The target is a DUF5329 domain-containing protein from Alteromonadales.

Target sequence: MKITKAFMLCMILFPLSTVAQMSSEINHLLDYVEQSGCQYERNGSFHSAIDARAHITKKYKYYQDDIESTEDFIMYAASKSALSGKYYKIHCEGQNVVRSKDWLMIELNRFRQKLLSL

Starting minibinder sequence: QEEEQIQQMLEIYLEDEDSVEYLELAEQKIKQYEEKIAKQEKNSEQSKKDKKMLKVLKMILEKLKEKIKEEQQ

All structures and binding changes described here are computed predictions, not experimental observations.

Round 1 tries Glu11Ser in the binder's first helix. The predicted outcome is a loss of binding. Glu11 forms a salt bridge with target Lys58, which a short, neutral serine cannot reproduce. That is the likely cost, although the variant cannot be placed reliably on the target. The starting design remains the incumbent, the best design so far.

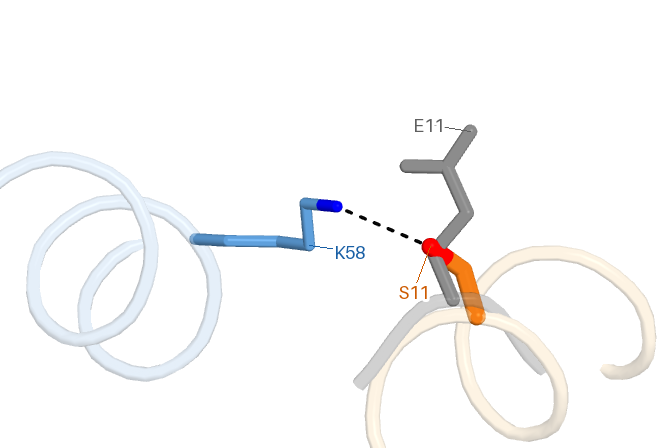
Glu11Ser beside target Lys58, with the old side chain gray, the new one orange and the target residue blue. Each close-up shows one of several predicted models, with close polar atoms joined by dashes; the text counts only contacts that most of the models share.

Round 2 tries Asp16Thr in the first helix, and the computation predicts weaker binding. Asp16 forms salt bridges with target Arg42 and Lys59 and hydrogen bonds with target His55 and Tyr88. The variant's placement is uncertain, but removing a negative charge from this basic, polar site plausibly explains the loss. Asp16 stays.

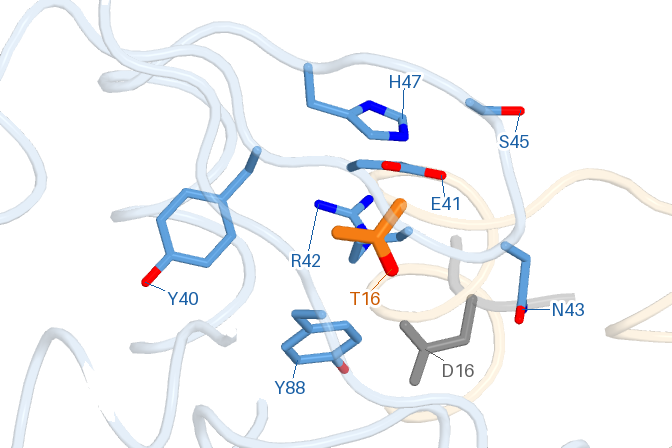
Asp16Thr, laid onto the earlier design's pose, near target Arg42, Asn43 and Tyr88.

In round 3, with Glu17Leu introduced in the loop after the first helix, predicted affinity holds steady. Glu17 hydrogen-bonds to target Asn43 and the backbone of target Leu83 and Ser84, and rests against Leu83. Leucine might trade polar bonds for nonpolar contact, but there is no dependable structure to confirm this. The incumbent stands.

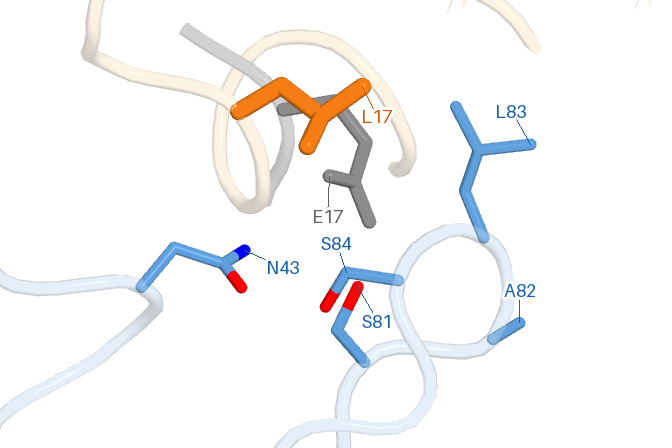
Glu17Leu with target Asn43 and Ser81 through Ser84.

Round 4 pairs Ile12Val with Lys29Arg. Predicted affinity: compromised. Ile12, in the first helix, lies against target Lys58, Lys59 and Tyr62, while Lys29, in the second, meets target Leu83. Valine may fill its space less well, or the broader arginine may fit poorly. The modelled arrangement is unreliable and neither replacement is tested alone, so the cause stays open. Both are dropped.

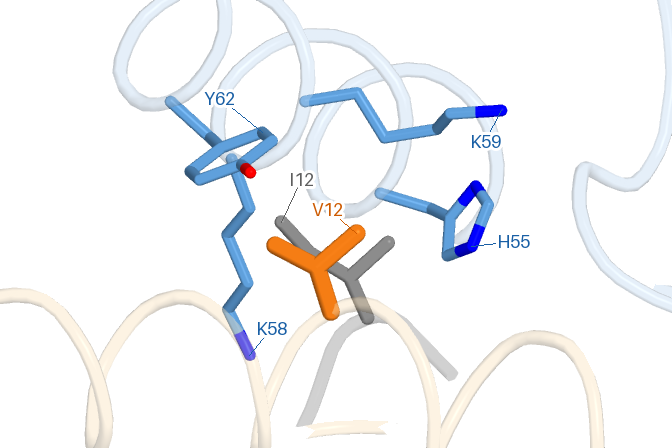
Ile12Val among target His55, Lys58, Lys59 and Tyr62.

In round 5, once Ile60Leu is made in the third helix, the binder is expected to grip the target more tightly than the incumbent does. Ile60 has no consistent target contact, and leucine only grazes target Leu83. So little contact hardly explains the gain; the different branching may help the binder's helices settle together. Leu60 is carried forward.

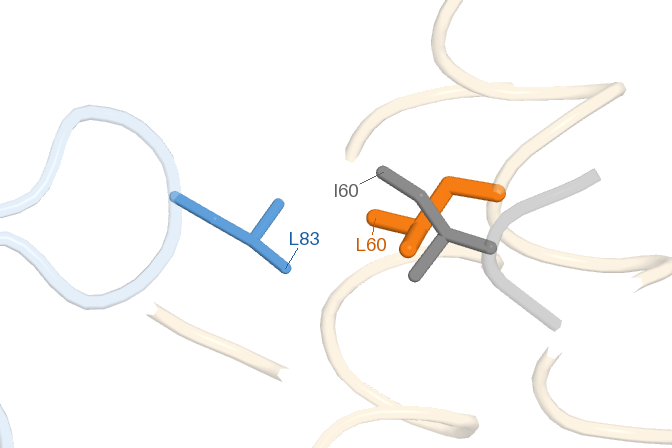
Ile60Leu near target Leu83.

Round 6 tries Glu17Thr, and the computed outcome is no real change in binding. Threonine still touches target Leu83 but loses the glutamate's hydrogen bonds to target Asn43, Ser81 and the backbone of Leu83 and Ser84. Binder Asp16 meanwhile gains a bond to the backbone of target Ala82. Either that compensates or the lost bonds are worth little. Glu17 stays.

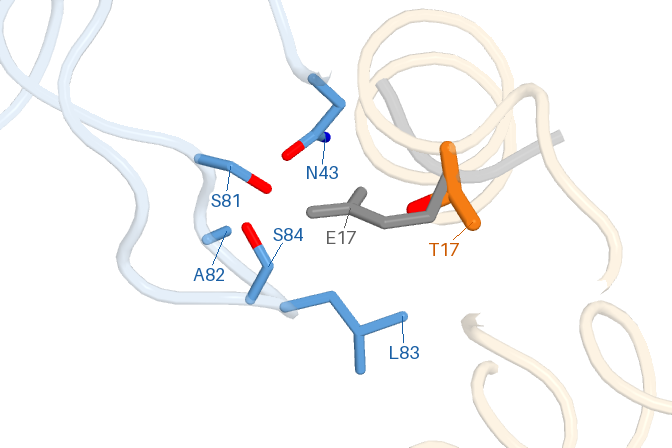
Glu17Thr beside target Asn43, Ser81, Leu83 and Ser84.

In round 7, Ala26Val in the second helix is predicted to weaken binding greatly. Ala26 only brushes target Leu83, and the valine variant has no trustworthy bound arrangement. Valine is bulkier and less favorable in a helix, so it may disturb the binder's packing or crowd the target. Alanine is retained.

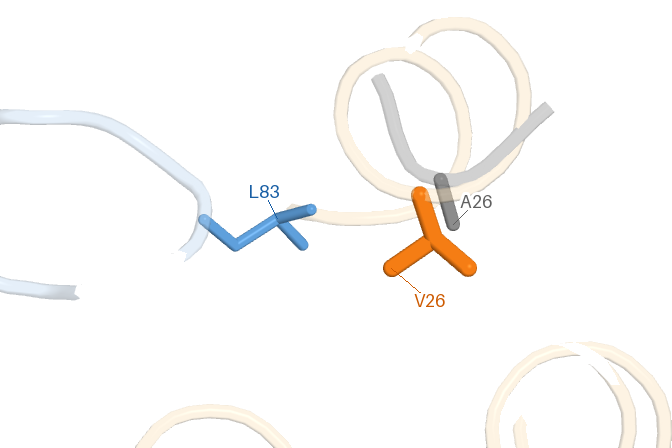
Ala26Val, superimposed on the earlier design's pose, near target Leu83.

In round 8, with Asp16Glu introduced, modelled affinity rises. The longer acid keeps the hydrogen bonds to target His55 and Tyr88 and its own backbone bond to target Asn43. Its salt bridge moves from target Arg42 to Lys59, its packing shifts from target Tyr88 to His55, and it bonds to the backbone of target Ala82. Extra reach seems to seat the charge better, even though binder Glu17 loses its bond to target Ser81. Glu16 joins the incumbent.

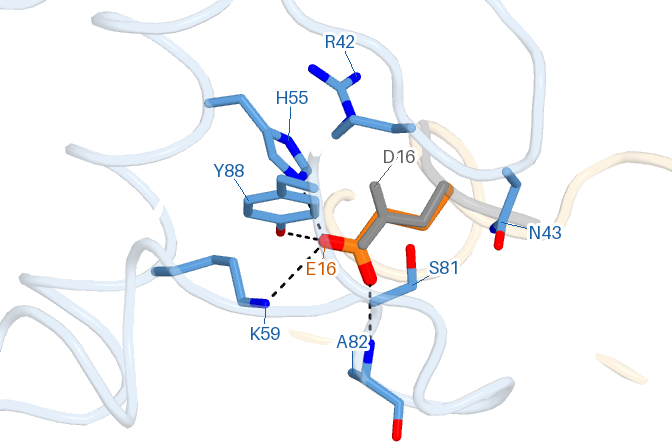
Asp16Glu among target Arg42, Asn43, His55, Lys59, Ala82 and Tyr88.

Round 9 combines Gln8Leu in the first helix with Tyr22Asp in the second. Predicted affinity: improved. Gln8 scarcely reaches target Tyr62, whereas leucine nestles against target Lys58, Lys61 and Tyr62. Asp22 keeps the tyrosine's hydrogen bond to target Asn43 but not its packing, and binder Glu17 gains a bond to that asparagine. Leucine suits an aromatic ring and the hydrocarbon stems of lysines, but neither replacement can be credited alone. Both are carried forward.

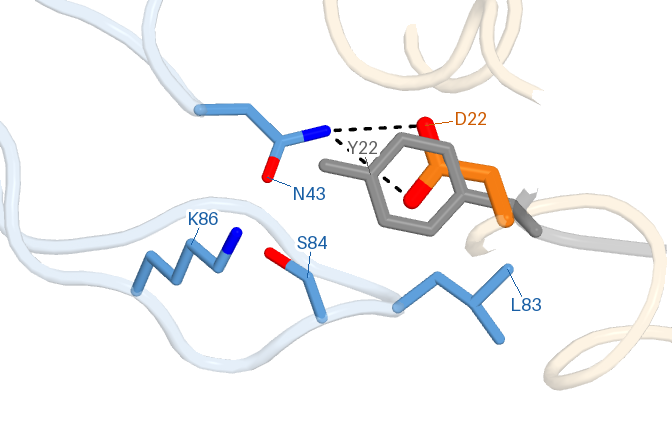
Tyr22Asp with target Asn43, Leu83, Ser84 and Lys86.

Round 10 makes the reversal Glu16Asp, and the binder is expected to hold the target more loosely than the incumbent does. Aspartate keeps the hydrogen bonds and forms salt bridges with both target Arg42 and Lys59, but leans on target Tyr88 instead of His55. Glutamate's advantage may therefore lie in its fit against His55; an extra salt bridge does not guarantee a gain. Glu16 stays.

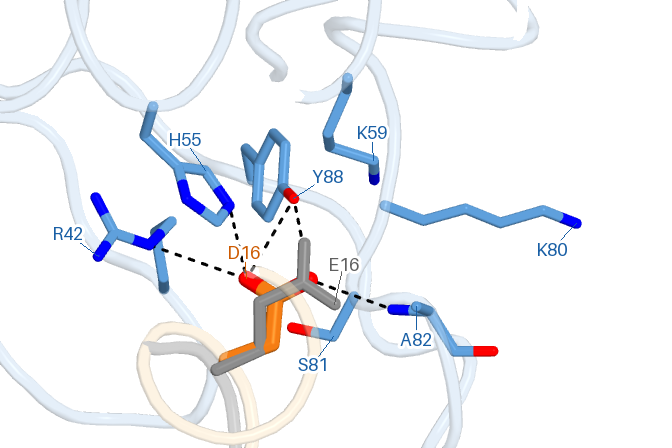
Glu16Asp among target Arg42, His55, Lys59, Ala82 and Tyr88.

Round 11 tries Met53Glu in the third helix. The predicted outcome is essentially unchanged binding. Methionine makes no lasting target contact and glutamate only skims target Tyr62, which suggests a position too peripheral for the new charge to matter. The incumbent is kept.

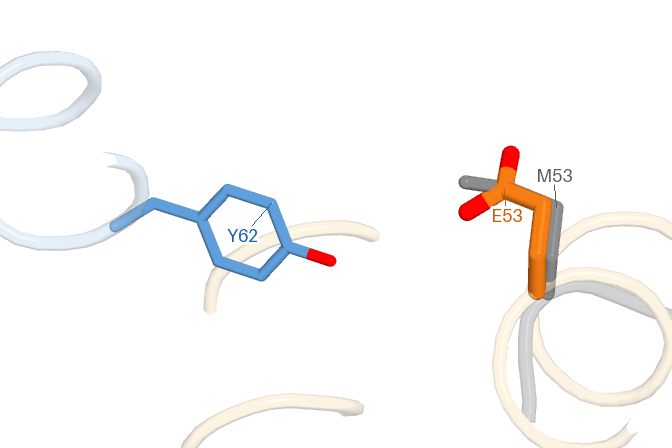
Met53Glu near target Tyr62.

Round 12 pairs Asp18Gln in the loop with Glu45Lys in the third helix, and the computation predicts weaker binding. Before and after, binder position 18 just grazes target Ser45 and binder position 45 has no stable contact. Elsewhere, binder Glu17 and Asp22 lose their hydrogen bonds to target Asn43, and Glu17 loses its bond to the backbone of target Leu83. Binder Tyr33 gains contact with that leucine and binder Lys49 forms a salt bridge with target Asp66, apparently without making up the difference. The effect looks indirect, and both replacements are discarded.

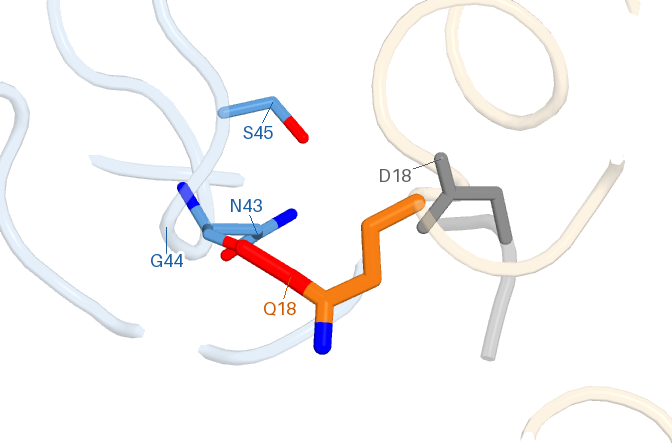
Asp18Gln beside target Asn43, Gly44 and Ser45.

In round 13, with Gln5Glu and Glu17Asp introduced, computed affinity stays level. Binder position 5, in the first helix, rests on target Tyr62 either way. Asp17 loses the hydrogen bond to target Asn43, keeps the contacts with target Leu83 and adds bonds to target Ser84. This looks like an even exchange, and neither replacement is adopted.

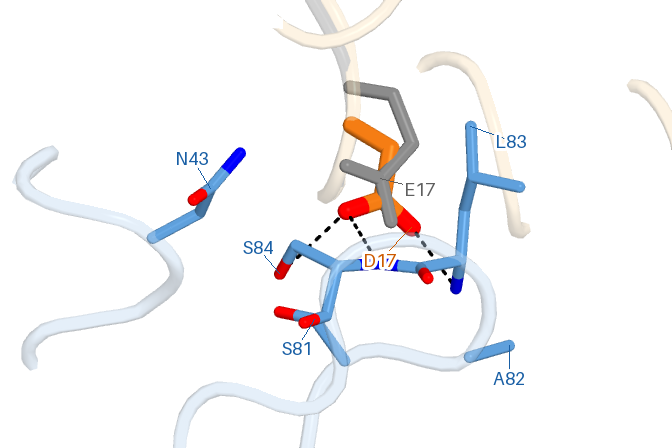
Glu17Asp with target Asn43, Leu83 and Ser84.

Round 14 tries Met9Tyr in the first helix. Predicted affinity: compromised. Tyrosine preserves the methionine's contact with target Tyr62 and adds packing and a hydrogen bond with target Tyr63, so the contacts do not explain the loss. A rigid ring may be harder to accommodate than a flexible chain. Met9 stays.

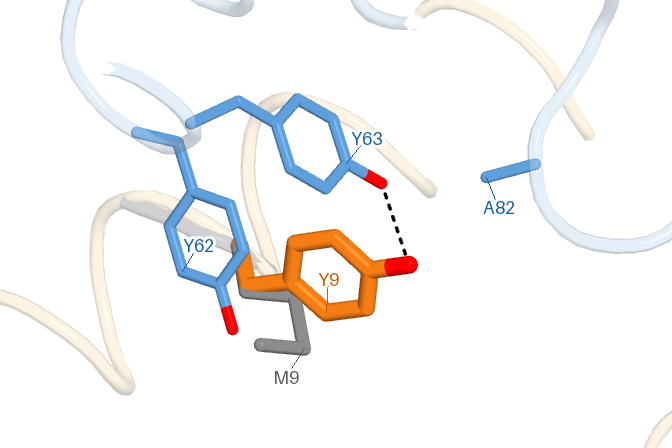
Met9Tyr beside target Tyr62, Tyr63 and Ala82.

In round 15, once Glu17Asp is made alone, the binder is expected to grip about as tightly as the incumbent. Aspartate again gives up target Asn43, bonding to target Ser84 and the backbone of target Ala82, Leu83 and Ser84. Binder position 17 appears tolerant, and comparison with round 13 suggests that Gln5Glu also matters little. The incumbent stands.

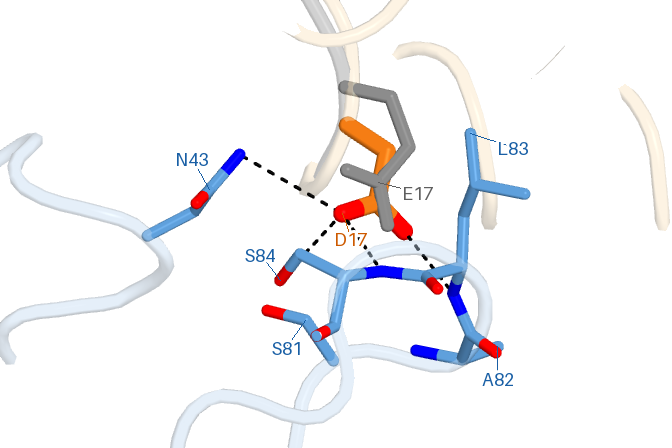
Glu17Asp alongside target Asn43 and Ser81 through Ser84.

Round 16 tries Glu16Gln, and the predicted outcome is a large loss of binding. Glutamine has nearly the same shape and keeps the hydrogen bonds, but cannot form the salt bridge with target Lys59. Binder Glu15 also stops packing against target His55. With so much else preserved, the negative charge is very likely what this site needs. Glu16 is retained.

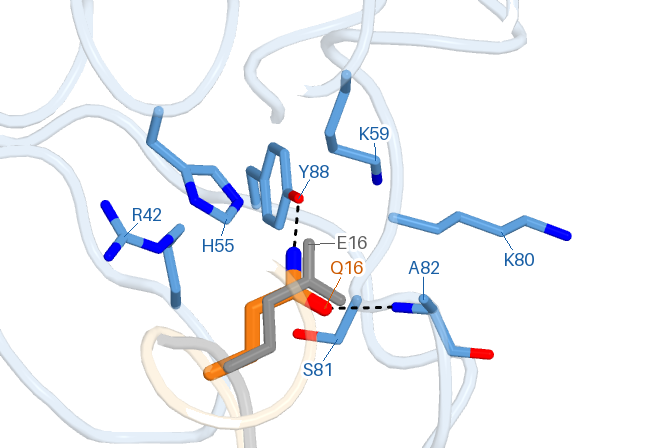
Glu16Gln among target His55, Lys59, Ser81, Ala82 and Tyr88.

In round 17, Tyr13Trp in the first helix is predicted to weaken binding sharply. Tyrosine lies against target Ala82 and Leu83, while tryptophan keeps only Ala82. The larger double ring probably cannot sit properly against this target loop. The replacement is dropped.

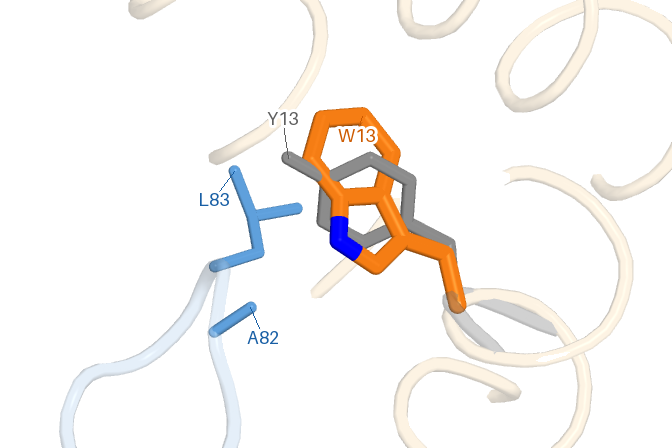
Tyr13Trp beside target Ala82 and Leu83.

In round 18, with Tyr13Phe and Asp18Gln introduced, predicted affinity holds steady. Phenylalanine maintains contact with target Ala82 and Leu83, suggesting that the ring matters more than the hydroxyl. Gln18 loses a marginal contact with target Ser45. Its apparent tolerance here casts suspicion on Glu45Lys in round 12, without isolating it. The incumbent is unchanged.

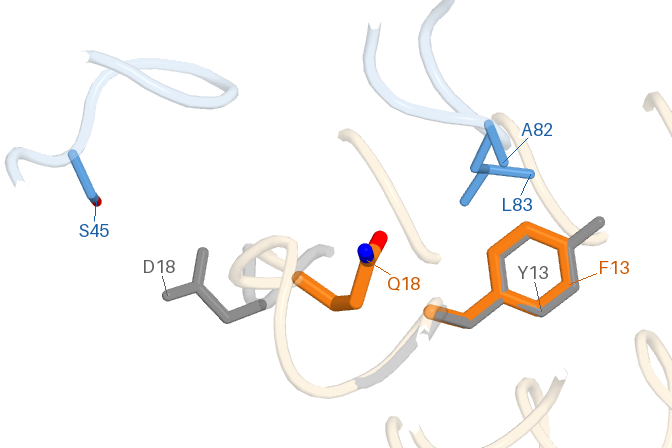
Tyr13Phe and Asp18Gln with target Ser45, Ala82 and Leu83.

Round 19 combines Ile12Gln with Glu16Trp. Predicted affinity: severely compromised. A polar amide replaces the isoleucine that lies against target Lys58, Lys59 and Tyr62, and a bulky neutral ring replaces the acid paired with Lys59. Either could be damaging, and no reliable complex emerges to show how. Neither is kept.

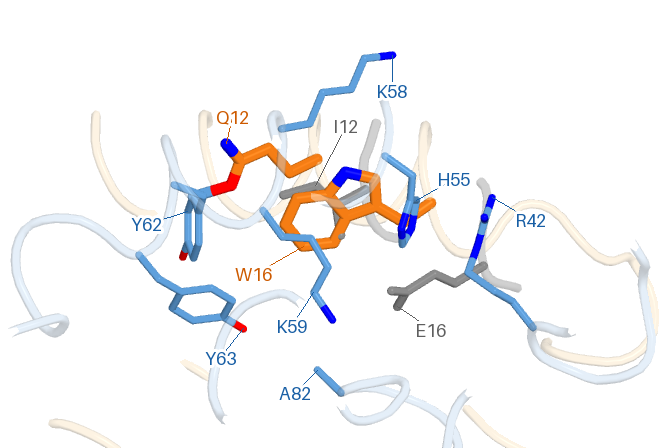
Ile12Gln and Glu16Trp among target Arg42, His55, Lys58, Lys59 and Tyr62.

The best design overall is the incumbent from round 9, carrying Gln8Leu, Asp16Glu, Tyr22Asp and Ile60Leu. It is predicted to bind far better than the starting design, and its interface is modelled with confidence.

Final sequence: QEEEQIQLMLEIYLEEEDSVEDLELAEQKIKQYEEKIAKQEKNSEQSKKDKKMLKVLKMLLEKLKEKIKEEQQ

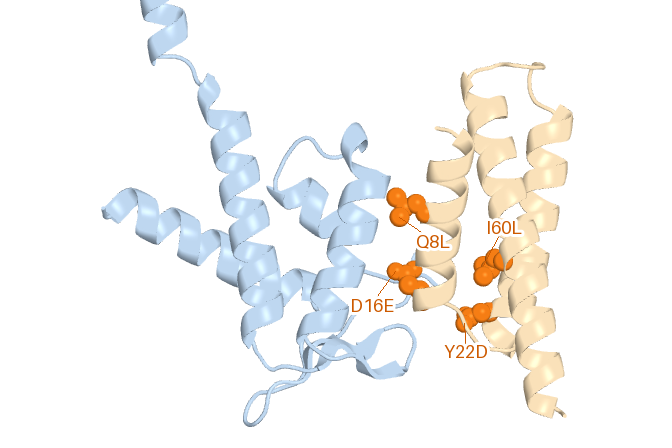
The whole final complex, with the target pale blue, the binder pale orange and the side chains that differ from the start as orange spheres.

The predictions favor a binder whose first helix brings both negative charge and nonpolar surface to this target. The clearest preference is glutamate at binder position 16, pairing with target Lys59 and hydrogen-bonding to target His55, Tyr88 and the Ala82 backbone. Aspartate serves less well there, and neutral glutamine much less. Binder Glu11 and Glu15 add salt bridges to target Lys58. Alongside them, binder Leu8, Met9 and Ile12 supply nonpolar side chains around target Tyr62 and its neighboring lysines.

At the target loop around Leu83, the predictions favor a single aromatic ring at binder position 13, tyrosine or apparently phenylalanine, with further packing from binder Leu25 and Lys29. Alanine is preferred to valine at binder position 26 and leucine to isoleucine at 60, despite minimal target contact. Binder Glu17 and Asp22 offer hydrogen bonds to target Asn43, though position 17 accepts varied side chains. The changes to avoid are removing the charge at binder position 11 or 16, adding bulk at 9, 13 or 26, and probably shrinking Ile12 or making it polar, which is tested only in paired replacements.